# Round-by-round edits to a minibinder for an EthD domain protein

The target is an EthD domain-containing protein from the fungus Coleophoma, shown here as a sequence that may be only one domain of it.

Target sequence: MPATVTLIYPLPTDTNAKPFDFTYYAEKHMPMVYEYWSSVGMTGYKVTKLEADSGYSTLCTLEWESAAAFRTAHSNQDVSTKIFGDIPNFSTVSPGIFVVGEVVASK

The binder is a 92-residue minibinder built mostly from helices.

Starting binder sequence: MEKDFIILQSLLQFFIAGLDLPFLLEKYYKKLKKAAREGRFGEELRRAVRNLKEVVEFLKKEEPSPEERRRAEEFAREIIEILEDIMEEARQ

Predicted structure:
């Protein structure tokens, strides 16, 4: 069953914090993630800038062949170290929502 | 230290979601413990380190109960909040 991994980053509440860096995320971070994970079951991704009144800045949806493929890929310590270590380059906040889901319909 | 806090918060969000990275959590536990021993960020960081020890020790269990997991996840949520408070104070 195809799966999605959904990450949502909240808007920083601290006015002194830098906003989410969409340019870095789209041009550096996500291409690196895809390079690591495309051979192990990641099939695509979308990055969406959310409307400010939602309370969230960023939605990222990862597309996977299966939830099991994602869990296996995620458990690779060396790759995960690089991916998590990159977060401060684009965000001052951790993801507020992270969920793995099964795709039941698409068009 | 802010970069380390953001990374640790992210690792803890994944732990709460059932995606465990014990090696990385241990790495950041050692980093925070060192900073706390140096007196950085006062009692808040010491409290976060105590909670993080509970999460790291939970991850060493071979057959943890669902109740033990839920408790470790509560510790993780507290750490996320403590670190956010520390970062907000530092940015004033």
């Amino acid at each position: 069953m195809p799966a999605t991994v959904t990450l949502i980053y909240p808007l920083p509440t601290d006015t002194n914090a830098k906003p989410f860096d969409f340019t870095y995320y789209a041009e550096k971070h996500m291409p690196m993630v895809y390079e690591y994970w495309s051979s192990v079951g990641m099939t695509g991704y979308k990055v969406t800038k959310l409307e400010a009144d939602s309370g969230y800045s960023t939605l990222c949806t990862l597309e996977w062949e299966s939830a099991a493929a994602f869990r296996t890929a995620h458990s690779n310590q060396d790759v995960s170290t690089k991916i998590f270590g990159d977060i401060p380059n684009f965000s001052t906040v951790s993801p507020g929502i992270f969920v793995v889901g099964e795709v039941v319909a698409s068009k | 230290m802010e970069k380390d806090f953001i990374i640790l918060q992210s690792l803890l969000q994944f732990f709460i979601a059932g995606l465990d990275l014990p090696f990385l959590l241990e790495k950041y536990y050692k980093k925070l413990k060192k900073a706390a021993r140096e007196g950085r960020f006062g009692e808040e960081l010491r409290r976060a380190v105590r909670n993080l020890k509970e999460v790291v020790e939970f991850l060493k269990k071979e057959e943890p109960s669902p109740e033990e997991r839920r408790r470790a996840e509560e510790f993780a949520r507290e750490i996320i909040e403590i670190l956010e408070d520390i970062m907000e104070e530092a940015r004033q």

The site on the target combines helix residues (Phe70, Arg71, His74, Gln77, Ser80, Thr81, Phe84, Gly85, Pro88), strand residues (Leu7, Phe98) and loop residues (Asp14, Thr92). Much of it is nonpolar, with Phe84 and Phe98 prominent, but polar and charged groups lie around them. In the starting model, binder helix 1 lies across Phe84 and Pro88. The loop after it places Leu19 and Leu21 near His74, helix 2 reaches Ser80 and Thr81, and Arg91 on helix 4 forms a salt bridge with Asp14.

Everything below is computed, not measured: structures come from prediction, and each effect was judged by comparing scores of the modelled interfaces. Each round edits the running best, which at first is the starting design.

1. Round 1 tested Ser10Val, in helix 1 of the binder. The modelled interface deteriorated, so the starting design remained the running best. Ser10 had packed against the target's Phe84; Val10 sat against Ile87 and Ser94 instead. The binder's Ile7 and Leu11 also lost their contacts with Phe84, and Phe14 lost Leu7 of the target. A likely reason is that the bulkier valine did not fit where the small serine had.

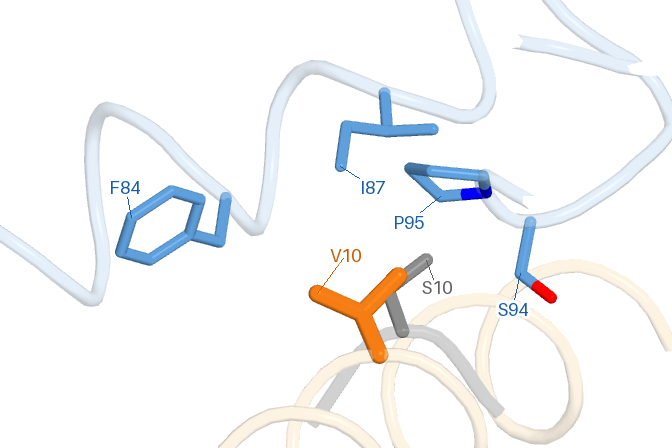
Close-up of Ser10Val with the target's Phe84, Ile87, Ser94 and Pro95; the old side chain is gray, the new one orange and the target residues blue. The close-ups each come from a single predicted structure, whose polar contacts are dashed; some don't hold up in repeat predictions, and the text doesn't count them.

2. Round 2 paired two edits, Leu21Asp/Gln92Val, the first in the loop after helix 1 and the second at the binder's C-terminus. The pair was predicted to be deleterious and was not kept. Leu21 had packed on the target's His74, Ser80 and Phe84. Asp21 kept His74 and gained a hydrogen bond to Ser80, but lost Phe84. Gln92 had made only marginal contact with Asn16, and Val92 made none that lasted. Losing nonpolar contact with Phe84 may have cost more than the new hydrogen bond returned, though the pair cannot separate the two edits.

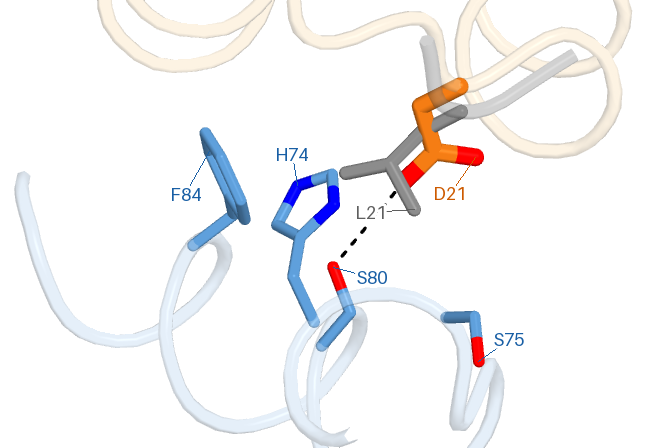
Close-up of Leu21Asp with the target's His74, Ser75, Ser80 and Phe84.

3. Round 3 combined Leu11Ser, in helix 1, with Leu21Asp. Again the modelled interface deteriorated, and the starting design stayed in place. Ser11 still touched Phe84, as Leu11 had, but with a smaller, more polar side chain. Asp21 kept only a marginal contact with Ser80. Nearby, the binder's Leu19 lost His74, and Leu24 exchanged Ser80 for Phe84. Both edits put polarity where leucine had met a largely nonpolar surface, which may explain the result; their shares remain unknown.

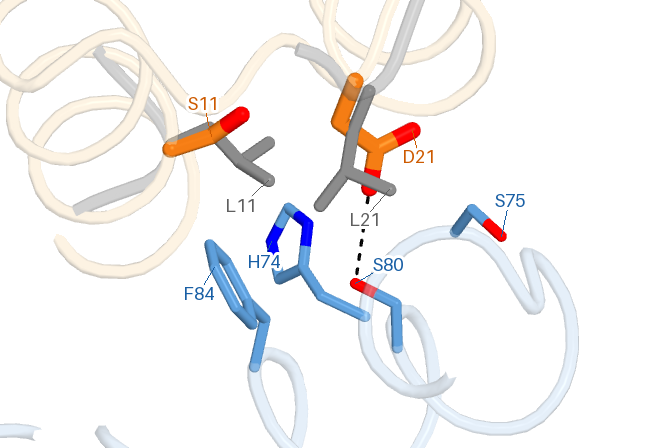
Close-up of Leu21Asp/Leu11Ser with the target's His74, Ser75, Ser80 and Phe84.

4. Round 4 made a single edit, Ile6Val, near the start of helix 1. It was predicted to be neutral, and the running best was left unchanged. Ile6 had packed on the target's Thr92; Val6 did the same and also reached Val93. The binder's Arg91 lost its hydrogen bond to the backbone of Thr92, with no net cost in the prediction. Valine is only slightly smaller than isoleucine and equally nonpolar, which probably accounts for the tie.

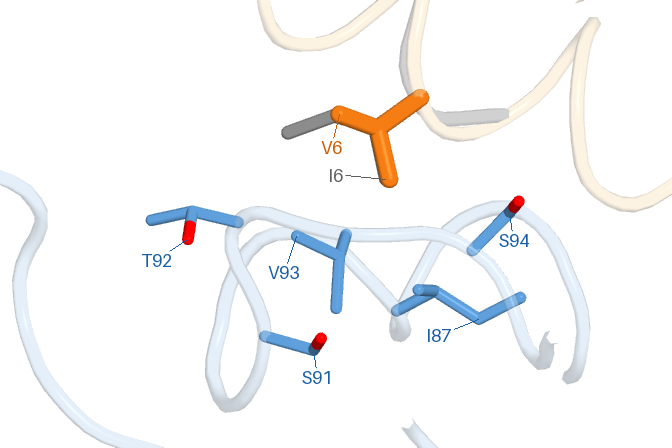
Close-up of Ile6Val with the target's Ile87, Ser91, Thr92, Val93 and Ser94.

5. Round 5 joined Ile7Phe, in helix 1, to Arg91Leu, in helix 4. The pair was predicted to be strongly deleterious and was dropped. Phe7 held on to Phe84 and Gly85 of the target and gained Thr81, but lost Pro88. Leu91 still packed on Asp14, without the salt bridge that Arg91 had made. Ser10 and Leu11 of the binder also lost Phe84. Removing a positive charge that faced an aspartate is a plausible part of the loss, but the larger side chain at position 7 could be another.

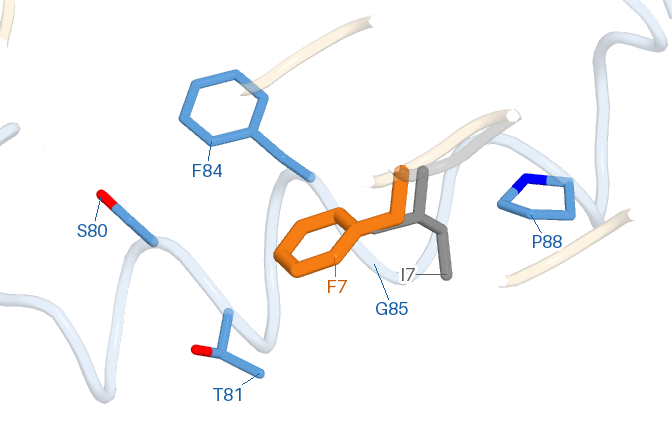
Close-up of Ile7Phe with the target's Ser80, Thr81, Phe84, Gly85 and Pro88.

6. Round 6 brought together Leu19Phe, in the loop after helix 1, and Glu88Arg, in helix 4. The modelled interface improved, and both edits were carried forward in a new running best. Leu19 had packed on the target's Phe70, Arg71, His74 and Phe98; Phe19 kept all four and added Val100. The neighboring Gly18 gained a backbone hydrogen bond to Arg71. At position 88, the hydrogen bond from Glu88 to Thr13 gave way to a marginal contact. The contacts point toward the larger, aromatic Phe19 as the source of the gain, but this round does not isolate it.

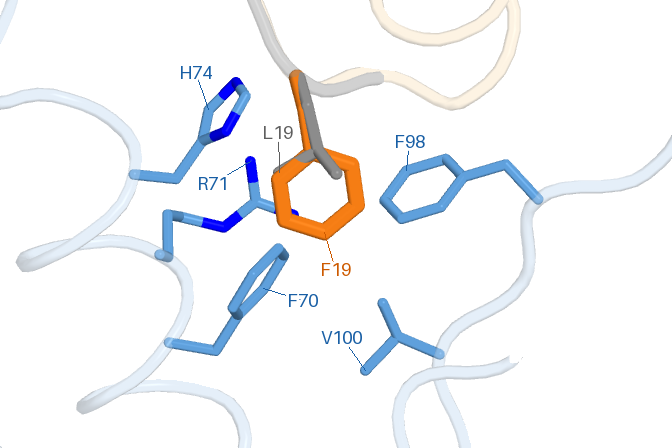
Close-up of Leu19Phe with the target's Phe70, Arg71, His74, Phe98 and Val100.

7. Round 7 tested Phe19Gln/Lys27Ser, the second edit lying in helix 2. This pair was predicted to be strongly deleterious, so Phe19 and Lys27 stayed. Gln19 kept Phe70, His74 and Phe98 of the target but lost Arg71 and Val100, and the Gly18 hydrogen bond disappeared. Lys27 had scarcely met Thr81, and Ser27 had no steady contact. The probable main cause is a polar, non-aromatic side chain replacing phenylalanine among nonpolar residues, though Lys27Ser was not tested separately.

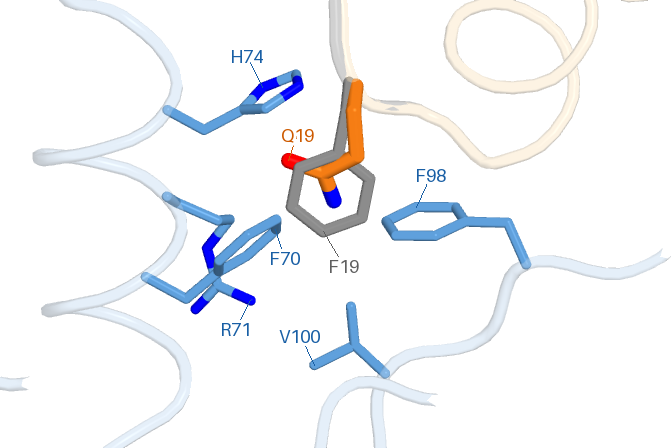
Close-up of Phe19Gln with the target's Phe70, Arg71, His74, Phe98 and Val100.

8. Round 8 applied Leu11Ala/Phe19Leu, one edit in helix 1 and one in the following loop. The modelled interface deteriorated, and the running best held. Ala11 still touched the target's Phe84, but with less side chain. Leu19 kept Phe70, Arg71, His74 and Phe98 while losing Val100, and Gly18 lost its hydrogen bond to Arg71. Both edits removed nonpolar bulk, a reasonable explanation that does not say which mattered more.

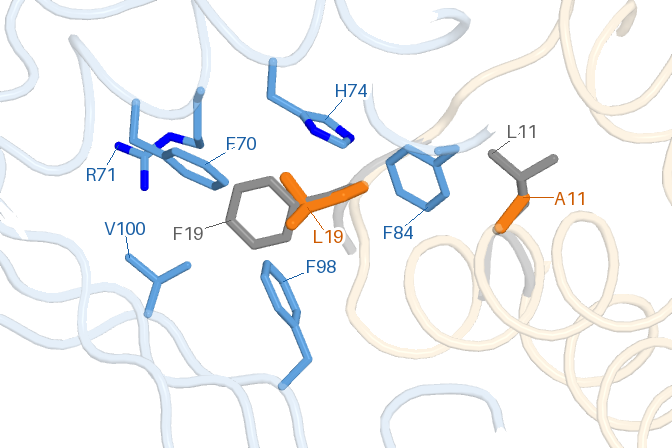
Close-up of Phe19Leu/Leu11Ala with the target's Phe70, Arg71, His74, Phe84, Phe98 and Val100.

9. Round 9 paired Leu12Ile, in helix 1, with Phe19Leu. The result was predicted to be deleterious, and neither edit was retained. Position 12 had no steady target contact before or after. Leu19 kept Phe70, Arg71 and Phe98 but lost His74 and Val100, and the Gly18 hydrogen bond was lost again. The smaller, non-aromatic side chain at 19 is the likelier cause, although Leu12Ile could have acted indirectly through the binder's own packing.

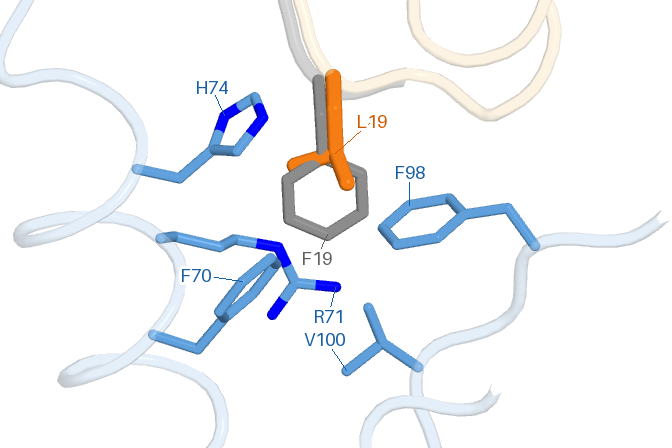
Close-up of Phe19Leu with the target's Phe70, Arg71, His74, Phe98 and Val100.

10. Round 10 made one edit, Ile7Thr, in helix 1. The modelled interface deteriorated, leaving the running best as it was. Ile7 had packed on the target's Phe84, Gly85 and Pro88. Thr7 touched only Phe84, adding a hydrogen bond to that residue's backbone. Ile6 picked up Pro88, but Gly18 lost its hydrogen bond to Arg71. The new polar contact apparently did not make up for the lost nonpolar packing.

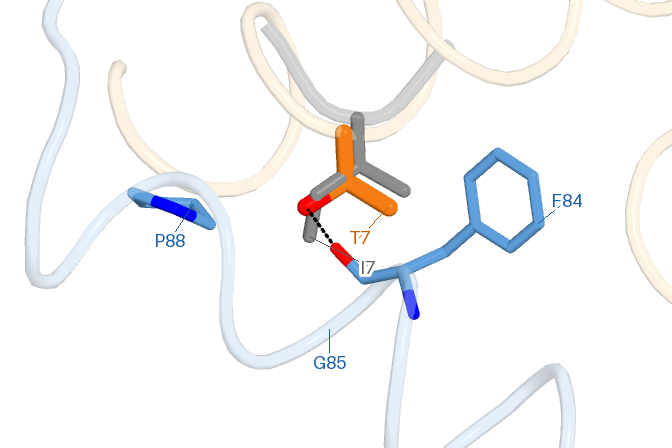
Close-up of Ile7Thr with the target's Phe84, Gly85 and Pro88.

11. Round 11 tested Phe19Tyr alone. It was predicted to be beneficial, and Tyr19 joined Arg88 in the new running best. Tyr19 kept every contact Phe19 had made, with Phe70, Arg71, His74, Phe98 and Val100 of the target, and added a hydrogen bond to Arg71. The likely advantage is that tyrosine keeps the aromatic ring and adds a polar hydroxyl group.

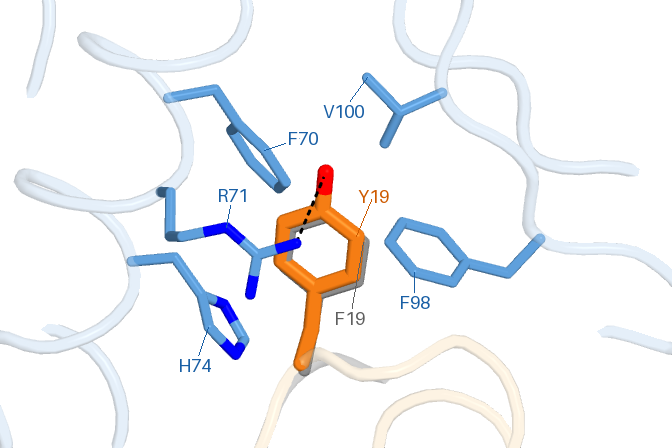
Close-up of Phe19Tyr with the target's Phe70, Arg71, His74, Phe98 and Val100.

12. Round 12 tried Lys3Leu, near the start of helix 1. The prediction was strongly deleterious, and Lys3 was kept. Both Lys3 and Leu3 packed on the target's Pro88. The only other recorded change was that the binder's Phe14 lost His74, well away from the edit. These contacts do not explain so large a drop.

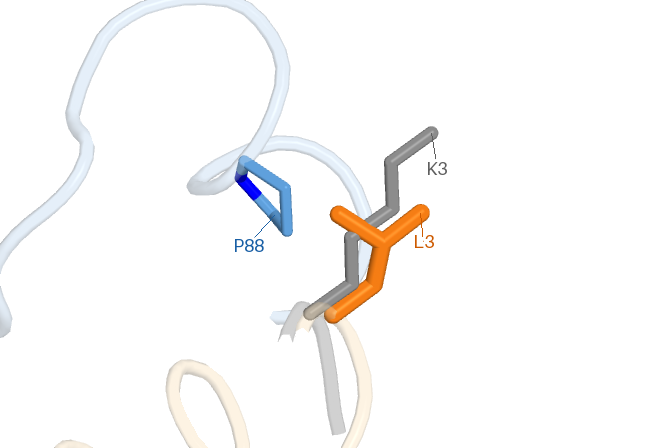
Close-up of Lys3Leu with the target's Pro88.

13. Round 13 combined Tyr19Phe with Leu24Asn, in helix 2. The modelled interface deteriorated sharply, and the running best did not change. Phe19 kept the target's Phe70, Phe98 and Val100 but lost His74 and all contact with Arg71. Leu24 had packed on Ser80 and Thr81; Asn24 held no steady contact. Leu21 also lost His74. Replacing a nonpolar leucine with a polar asparagine may have added to the cost of losing the tyrosine, but the shares cannot be separated.

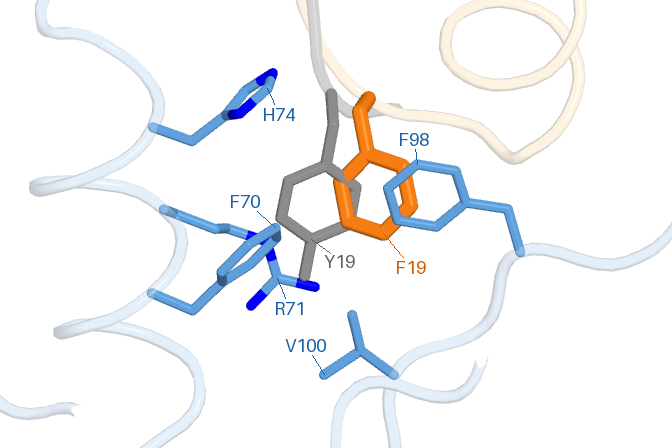
Close-up of Tyr19Phe with the target's Phe70, Arg71, His74, Phe98 and Val100.

14. Round 14 returned to position 6 with Ile6Glu. It was predicted to be strongly deleterious, and Ile6 remained. Ile6 had packed on the target's Thr92, but the model gave no reliable placement for the Glu6 variant, so its contacts cannot be read. A negative charge is probably a poor replacement for a nonpolar side chain packed at the interface.

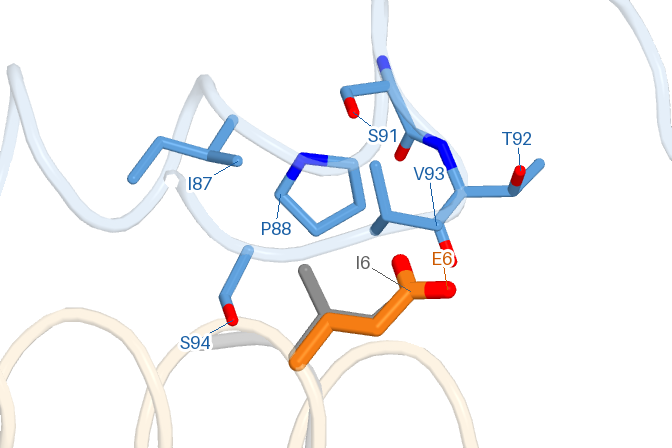
Close-up of Ile6Glu, laid onto the earlier design's pose, with the target's Ile87, Pro88, Ser91, Thr92, Val93 and Ser94.

15. Round 15 placed the opposite charge there, Ile6Lys. The modelled interface again deteriorated sharply, and the edit was rejected. As with Glu6, the prediction was too uncertain to show what replaced the Thr92 contact. Since both charges fared badly, charge itself, rather than its sign, seems to be the problem.

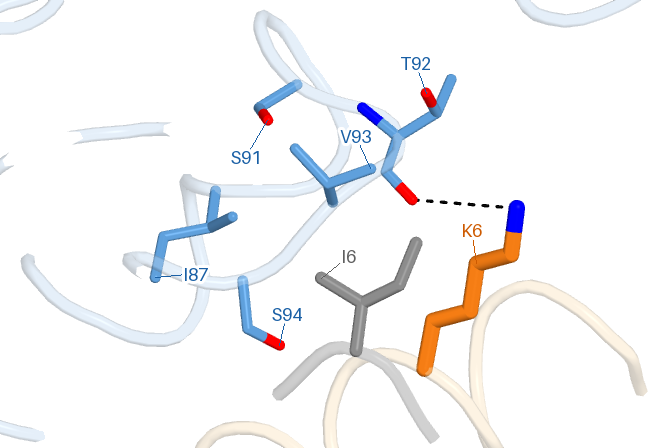
Close-up of Ile6Lys with the target's Ile87, Ser91, Thr92, Val93 and Ser94.

16. Round 16 paired Lys3Pro with Gln13Arg, both in helix 1. Together they were predicted to be neutral, so the running best stood. Pro3 still packed on the target's Pro88. Gln13 had made only marginal contacts with Pro95, Gly96 and Phe98; Arg13 packed on Gly96 and hydrogen-bonded to the backbone of Pro95. Gln9 also gained a hydrogen bond to Ser94. These additions brought no net gain, and a benefit from one edit could be hiding a cost from the other.

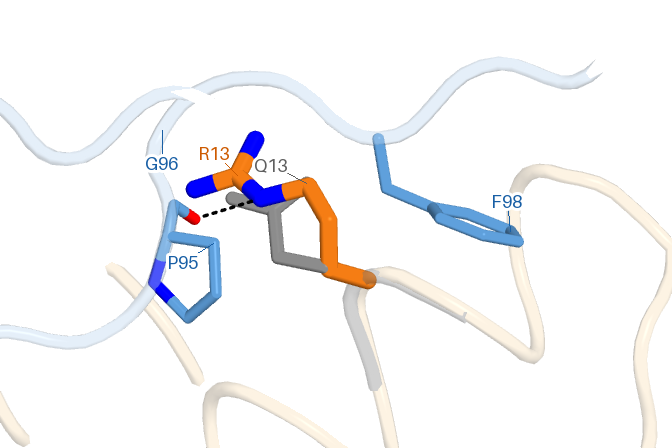
Close-up of Gln13Arg with the target's Pro95, Gly96 and Phe98.

17. Round 17 tested Phe23Tyr, in helix 2. It was predicted to be neutral and was not adopted. Phe23 and Tyr23 both packed on the target's Gln77, with no other recorded change. The two side chains share an aromatic ring, and the added hydroxyl group found no recorded partner.

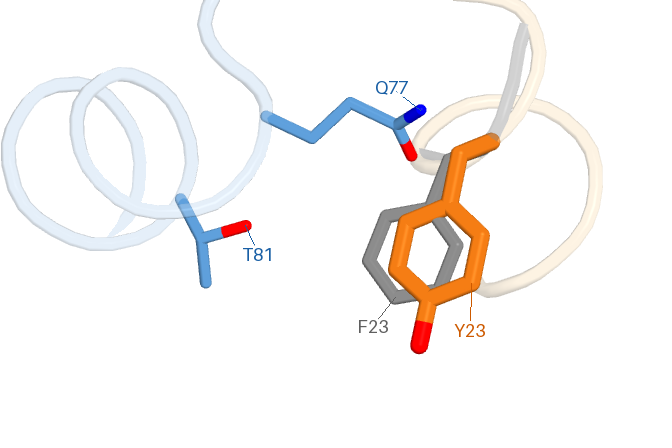
Close-up of Phe23Tyr with the target's Gln77 and Thr81.

The overall best is therefore the design from round 11, which differs from the start by Leu19Tyr and Glu88Arg. Its modelled interface is confident and predicted to be far better than the starting one, though whether it binds in reality is unknown.

Final binder sequence: MEKDFIILQSLLQFFIAGYDLPFLLEKYYKKLKKAAREGRFGEELRRAVRNLKEVVEFLKKEEPSPEERRRAEEFAREIIEILEDIMREARQ

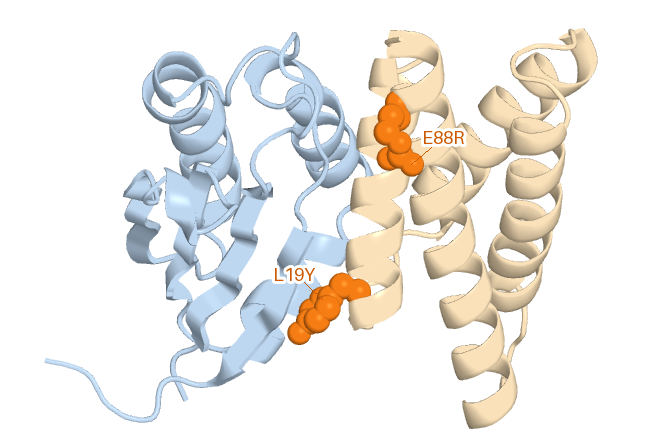
The whole final complex, with the target in pale blue, the binder in pale orange and the side chains that differ from the start as orange spheres.

What the predictions favor is a largely nonpolar helix 1, an aromatic residue in the loop after it, and a few well-placed polar contacts. Position 19 is the clearest lesson. Tyrosine was favored over phenylalanine in a direct comparison, combining packing on Phe70, His74, Phe98 and Val100 with a hydrogen bond to Arg71. Leucine and glutamine looked worse than phenylalanine there, but always alongside another edit.

On helix 1, position 6 accepts isoleucine or valine against Thr92, while either charge is strongly disfavored. Position 7 favors isoleucine over threonine near Phe84, Gly85 and Pro88; phenylalanine also did poorly, but together with the loss of Arg91. Position 10 favors small serine over valine. Leucines at 11, 21 and 24 appear worth keeping for their nonpolar contacts, although their replacements were tested only in pairs. Phe14, which spans Leu7, His74, Phe84 and Phe98, was never edited.

At the edges, the salt bridge from Arg91 to Asp14 is sensible to preserve, with the same doubt about paired edits. Lys3 should not become leucine, for reasons the contacts leave open, while proline was tolerated alongside Gln13Arg. Position 23 accepts either phenylalanine or tyrosine against Gln77. The main things to avoid are charge at position 6, extra bulk at position 10, and trading nonpolar packing near Phe84 for a lone hydrogen bond.